# Fitting an antibody to a ferredoxin family protein

A tryptophan on a strand is the landmark of this site on a ferredoxin family protein. Around it lie a short helix, cysteine-bearing loops and several acidic side chains.

Target: MSEEKLYAGIPRREIPWYPRINYELCIGCGQCYNFCPHGVYEWDEEKDRPVVVNPYECVIGCVACGKICDQDAISFPKKEEINDLIKRLREKYAHEKGGSGPGG

Starting antibody Fv: VH: QVQLVQSGAEVKKPGASVKVSCKASGYPIKYLVISWVRQAPGQGIEWMGWINASIGTTNYAQKVQGRVTMTTDRSTSTAYMDLRSLRSDDTAVYYCARLLLSRYGGRITVTPFNVWGQGTTVTVSS VL: DVVMTQSPLSLPVTLGQPASISCRSSQSLVNYRGHNMLNWFQQRPGQSPRRLIYKGSNRLSGVPDRFSGSGSGTDFTLKISRVEAEDVGFYYCMQSDESPPTFGGGTKVEIK

Here is the predicted structure of the unmutated complex.
């Protein structure tokens, strides 16, 4: 399985947009796990709490699970920082993929 | 961690009703899906239904459909299972247990019962 | 609903000897990630059920290593490598792949 997931020409794995769980605040209620349709979470059946196992299935810009968490245990990176990173990565991968640069 | 504590044993006559309580502690019941099961003497475990306390939806086993009502009371953090028109074959130990549901990929998956109440014996006899 | 079939229903075993319990489902329990959504529970006399094994073969913390789960798809086995007196009771398989969750009929393990 060699096909890499891309976002705007960038390998998705290079864009760190995904939920982060503060386990000091998390009470293990399961609402985030139940809500997310993208398979971002799995349930740690031993510790009885959510785990982010597929961070790169999170839709860039989506914060829905953070909004439903009454304990405020789920955070995301600042969109401004992610947007700046995306700009730099688009330039990088334009060169590597033979973007619009000149020949020679 | 959540704990579930159930009401005490009940002796009922056929045709009566029983209401078993299941009090949740450790965090608010509104986050829980509470499943009810029963176990007749010498028999296996039979699923009766569940209630999603966050939105109030229920799902009842066909065998008890029409005779059972599952509710929650957020102010007391308590789930209830009300079984009506009791018959002798309703004699059982009734358990509440925590359940998780996931709708990933358009199907419902179940995270198993990690937390159980201690059980409530209901005896139905004439 | 998914039908879960256990065998044997009664399993007398000599102390210190192995025990093996079979569970079959009416459909595959493999989920979209390739996990076998099959659980094993122990119920000691007079107690609530306790989960021993999740996802077919994963032992929960605090469960002795003499318990092991194996199998995939529709056929699963719980083994106790050396039965101890405290292992007496009922054992249930339960599928968690599809709502409603369903249990096998149970296996009574007793010392003969």
């Amino acid at each position: 399985m060699s096909e890499e997931k891309l976002y705007a020409g960038i390998p998705r794995r290079e864009i760190p947009w995904y939920p982060r769980i503060n386990y000091e605040l998390c009470i293990g209620c399961g609402q985030c796990y139940n809500f997310c349709p993208h398979g971002v979470y799995e349930w740690d059946e031993e510790k009885d709490r959510p785990v982010v196992v597929n961070p790169y299935e999170c839709v860039i810009g989506c914060v829905a699970c953070g909004k439903i968490c009454d304990q405020d245990a789920i955070s995301f990176p600042k969109k401004e920082e992610i947007n700046d990173l995306i700009k730099r990565l688009r330039e990088k991968y334009a060169h590597e993929k033979g973007g619009s640069g000149p020949g020679g | 961690q959540v704990q579930l504590v159930q009401s005490g044993a009940e002796v009922k006559k056929p045709g009566a009703s029983v209401k078993v309580s299941c009090k949740a502690s450790g965090y608010p019941i509104k986050y829980l899906v509470i499943s009810w099961v029963r176990q007749a003497p010498g028999q296996g475990i039979e699923w009766m239904g569940w209630i999603n306390a966050s939105i109030g939806t229920t799902n009842y086993a066909q065998k008890v459909q029409g005779r059972v009502t599952m509710t929650t009371d957020r102010s007391t953090s308590t789930a209830y299972m009300d079984l009506r028109s009791l018959r002798s074959d309703d004699t059982a130990v009734y358990y509440c247990a925590r359940l998780l549901l996931s709708r990933y990929g358009g199907r419902i998956t179940v995270t198993p019962f990690n937390v159980w109440g201690q059980g409530t014996t209901v005896t139905v006899s004439s | 609903d998914v039908v879960m079939t256990q065998s044997p229903l009664s399993l007398p075993v000599t102390l210190g000897q192995p025990a093996s319990i079979s569970c079959r489902s009416s459909q595959s329990l493999v989920n979209y990630r390739g996990h076998n959504m099959l659980n094993w529970f122990q119920q000691r006399p007079g107690q609530s059920p306790r989960r021993l094994i999740y996802k077919g073969s994963n032992r929960l913390s605090g469960v002795p290593d003499r318990f092991s789960g194996s199998g995939s798809g529709t056929d699963f086995t719980l083994k106790i490598s050396r039965v101890e007196a405290e292992d007496v009771g009922f054992y249930y398989c339960m599928q968690s792949d599809e709502s409603p969750p369903t249990f096998g009929g149970g296996t009574k393990v007793e010392i003969k």

All structures and binding outcomes here come from computation, not experiment. Antibody residues carry VH or VL and are numbered sequentially along each chain; unprefixed residues are the target's. Each mutant is made from, and compared with, the best design so far.

## Mutant 1

What does VH K30->Y + I108->V + P112->N do? It is predicted to stabilize the complex greatly and is carried forward.

In CDR-H3, VH N112 hydrogen-bonds to E45, which proline, lacking a donor, only grazed. VH Y30 trades a salt bridge with D70 for a hydrogen bond, and VH 108 has no steady contact either way. The new E45 bond may help, but no swap is isolated.

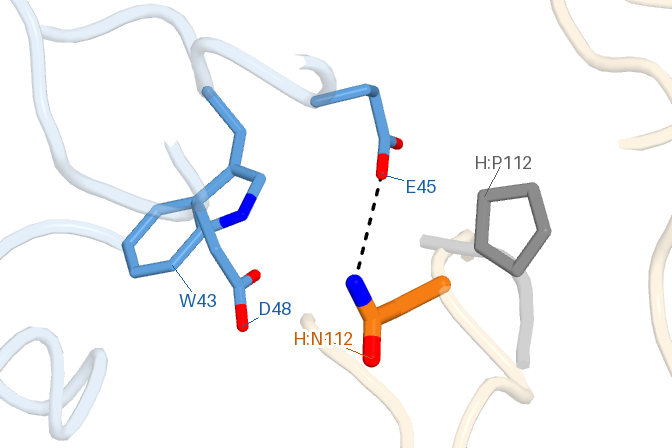
VH P112->N near W43, E45 and D48, with the old side chain gray, the new orange and target residues blue. These views use one predicted model apiece and draw its polar contacts as dashes; the description keeps to bonds found in a majority of the models.

## Mutant 2

How does VH S102->Q + VL Y54->E fare? Predicted affinity is much lower.

VH Q102 still lies against Y33 and adds a bond to the Y41 backbone. At framework position VL 54, however, a carboxylate replaces the ring resting on E45, so repulsion is a likely cost.

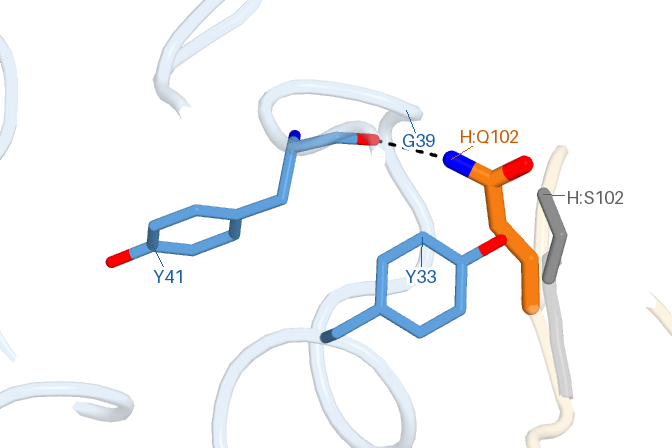
VH S102->Q near Y33, G39 and Y41.

## Mutant 3

What follows from VH Y31->E + Y104->R? The mutant is predicted to bind worse.

VH Y31, in CDR-H1, covered C29, Q31 and D70 and hydrogen-bonded to D70. Glutamate loses that bond and puts like charges together. This may outweigh the salt bridge to E57 that VH R104 gains in place of tyrosine's packing on H38 and G39.

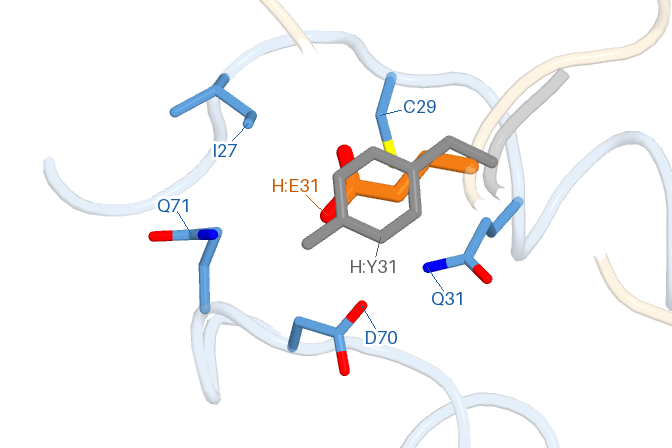
VH Y31->E near C29, Q31 and D70.

## Mutant 4

What about VH L100->F + L101->F, in CDR-H3? The pair is predicted to destabilize the complex.

VH F100 keeps leucine's contacts with Y33 and W43 and also reaches G30, while VH 101 retains its backbone bond to N34. But VH R98 loses its bond to the C29 backbone, perhaps because the bulkier rings shift the loop.

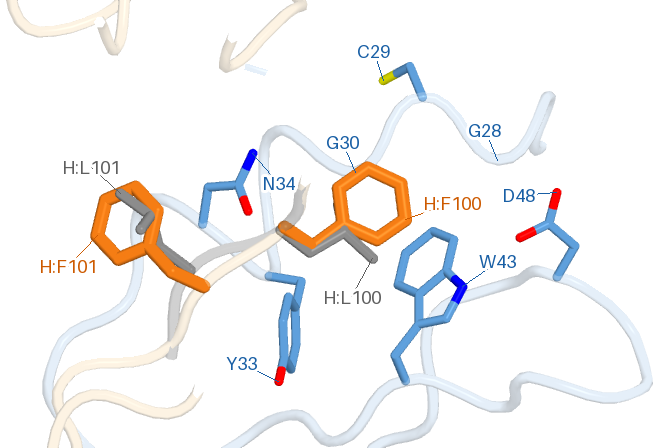
VH L100->F + L101->F near G30, Y33, N34 and W43.

## Mutant 5

How does VH S54->D + L99->V + L100->V compare? It is predicted to bind far worse.

VH D54, in CDR-H2, gains a hydrogen bond to Q31, and VH 99 loses a marginal touch on N34. VH V100 still meets Y33 and W43, though the shorter side chain may fit them less snugly. The cause remains unclear.

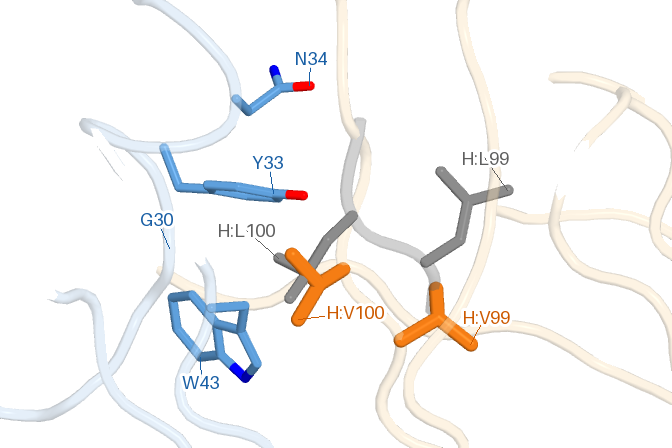
VH L100->V + L99->V near Y33, N34 and W43.

## Mutant 6

What happens with VH R98->E + S102->T + VL Y54->W? Predicted affinity is far lower.

No reliable bound arrangement emerges, so the new contacts are unknown. Glutamate cannot replace arginine's hydrogen bond to the C29 backbone and adds negative charge near an acidic surface. The larger side chains could also crowd Y33 and E45.

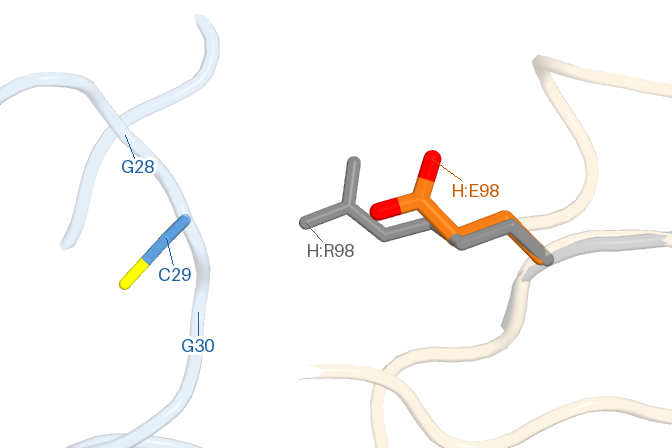
VH R98->E near G28, C29 and G30, laid onto the earlier design's pose.

## Mutant 7

Where does VH R103->G + Y104->R + N112->S lead? Predicted affinity is lower.

VH G103 bonds to the G39 backbone but lacks arginine's packing on P37 and bond to the F35 backbone. VH S112 loses the E45 hydrogen bond. VH R104 again pairs with E57, apparently without making up for these losses.

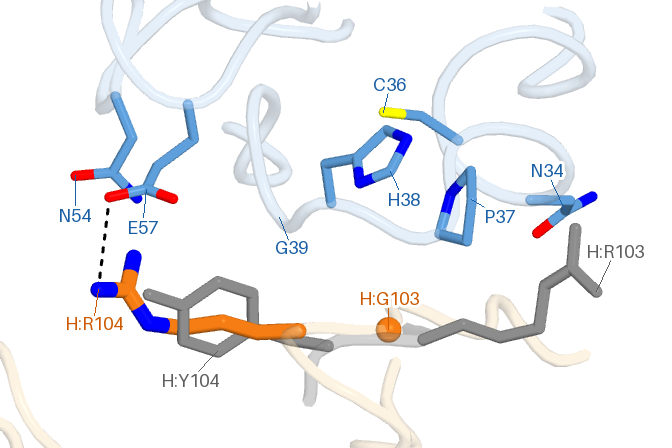
VH R103->G + Y104->R near P37, H38, G39 and E57.

## Mutant 8

What does VH S102->A + VL R33->N do? It is predicted to bind better and becomes the best design so far.

In CDR-L1, VL N33 exchanges a salt bridge with E42 and packing on V53 for hydrogen bonds to E42 and N54. VL H35 now bonds to E42 too. VH A102 stays against Y33, whose ring may suit a small nonpolar neighbor. Either swap could be responsible.

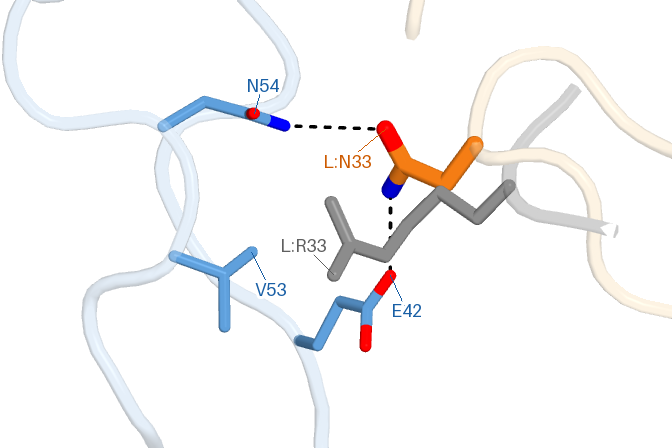
VL R33->N near E42, V53 and N54.

## Mutant 9

How does VH V110->A + N114->G fare? Predicted affinity is about the same, and neither swap is kept.

VH 110 has no lasting contact before or after. Glycine removes the VH N114 bond to E45, while VH R98 gains a salt bridge with D48 and a bond to the G28 backbone, possibly compensating.

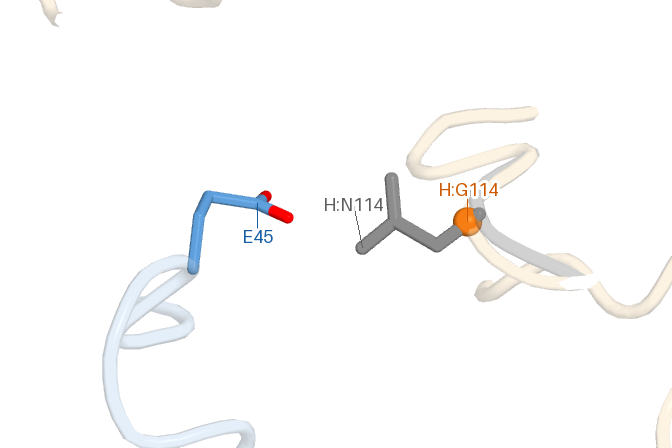
VH N114->G near E45.

## Mutant 10

What follows from VH Y31->Q + R103->D? The pair is predicted to destabilize the complex severely.

VH Q31 preserves the D70 hydrogen bond but no longer packs against D70. VH D103 loses the F35 backbone bond and only skims C36, P37 and H38. A short carboxylate probably suits this stretch poorly, though the lost ring may also matter.

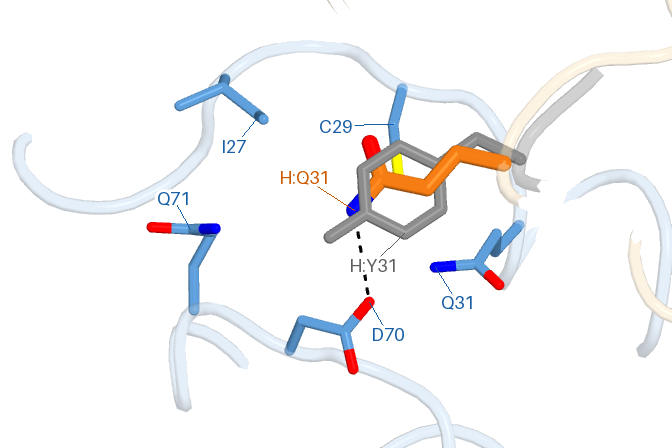
VH Y31->Q near C29, Q31 and D70.

## Mutant 11

What about VH L99->V alone? It is predicted to stabilize the complex and is carried forward.

Neither side chain steadily touches the target, so contacts do not explain the gain. Beta-branched valine may help shape CDR-H3. In hindsight, mutant 5's loss more likely came from its other swaps.

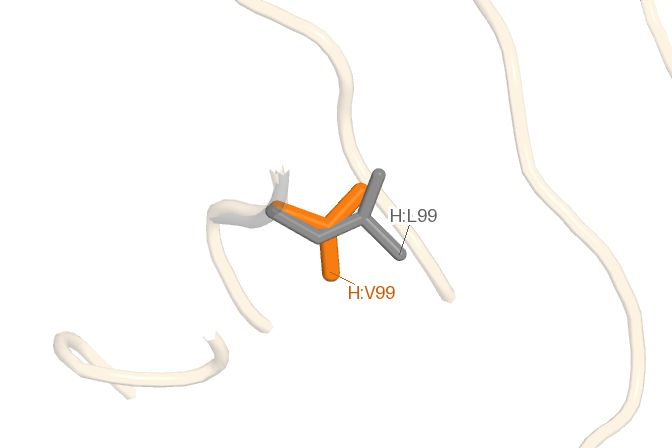
VH L99->V, with no target residue close enough to draw.

## Mutant 12

How does VH R103->M compare? Predicted affinity is essentially unchanged, and arginine stays.

Methionine loses the F35 backbone bond but lies along F35, C36 and P37 and retains the backbone-to-backbone bond with G39. A long side chain seems to matter more here than positive charge.

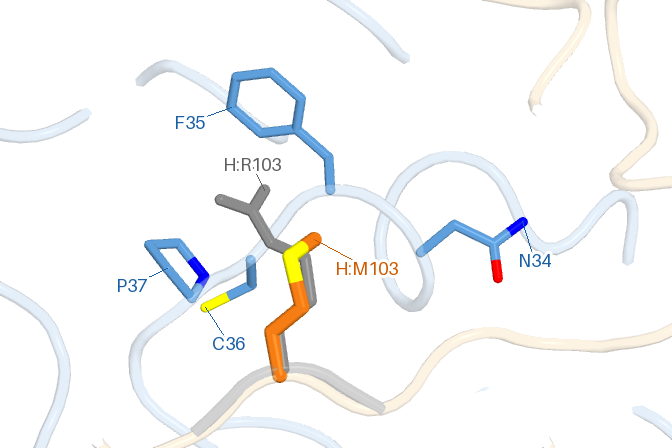
VH R103->M near F35, C36 and P37.

## Mutant 13

What happens with VH Y30->K + N52->T + VL D97->N? It is predicted to bind about as well and is not adopted.

VH Y30 by now only brushes Q31, and lysine restores the D70 salt bridge, while VH R103 rearranges its bonds to the target backbone. The other two positions make no steady contact. Tyrosine therefore seems dispensable at VH 30.

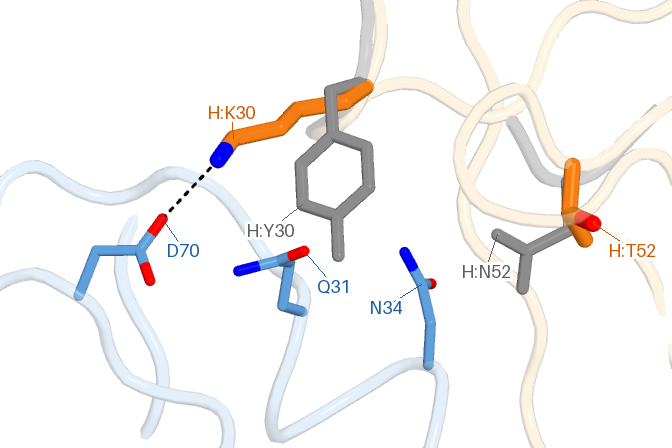
VH Y30->K + N52->T near Q31, N34 and D70.

## Mutant 14

Where does VH Y27->H + Y31->E + L101->D lead? It is predicted to bind much worse.

The complex cannot be modelled with confidence. VH Y27 had packed along I27, G28 and C29, bonding to the first two backbones, and histidine may fall short. Two added carboxylates, one near D70, could compound the loss.

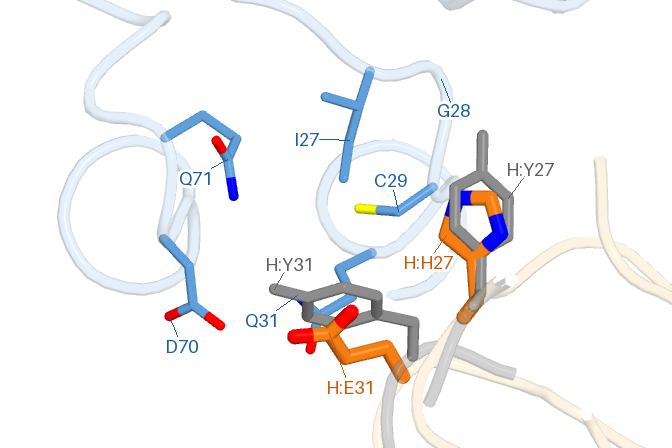
VH Y27->H + Y31->E near I27, G28, C29 and D70, laid onto the earlier design's pose.

## What the target wants

The best design is mutant 11, with predicted affinity far above the start. It carries VH K30->Y + L99->V + S102->A + I108->V + P112->N + VL R33->N.

Final sequence: VH: QVQLVQSGAEVKKPGASVKVSCKASGYPIYYLVISWVRQAPGQGIEWMGWINASIGTTNYAQKVQGRVTMTTDRSTSTAYMDLRSLRSDDTAVYYCARVLLARYGGRVTVTNFNVWGQGTTVTVSS VL: DVVMTQSPLSLPVTLGQPASISCRSSQSLVNYNGHNMLNWFQQRPGQSPRRLIYKGSNRLSGVPDRFSGSGSGTDFTLKISRVEAEDVGFYYCMQSDESPPTFGGGTKVEIK

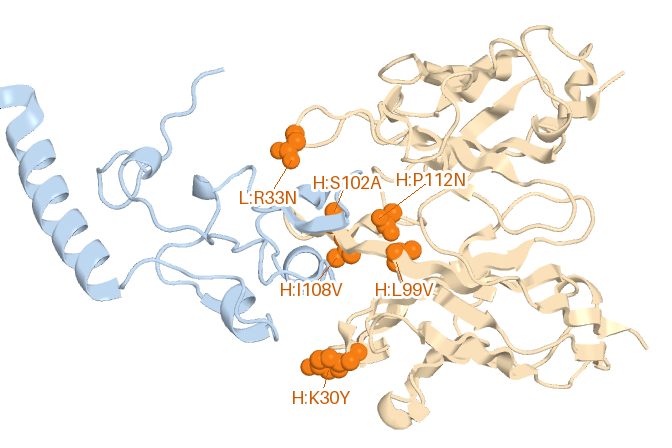
The final complex, with the target pale blue, the antibody pale orange and changed side chains as orange spheres.

The predictions favor tyrosines at VH 27 and 31 over the C29 loop and D70, with VH R98 bonding to that loop's backbone. In CDR-H3, they favor valine at VH 99, leucine at VH 100 against Y33 and W43, a small residue at VH 102, a long one at VH 103 along F35 and P37, and tyrosine at VH 104 beside H38. Most of these preferences are inferred from combined swaps.

The acidic strand and loop appear to want donors and positive charges: VL N33, H35 and K55 meet E42, while VH N112, VH N114 and VL R51 meet E45, with VL Y54 resting against it.

The predictions argue against resizing VH L100 and, above all, against adding carboxylates at the interface, since every mutant that did so is predicted to bind worse.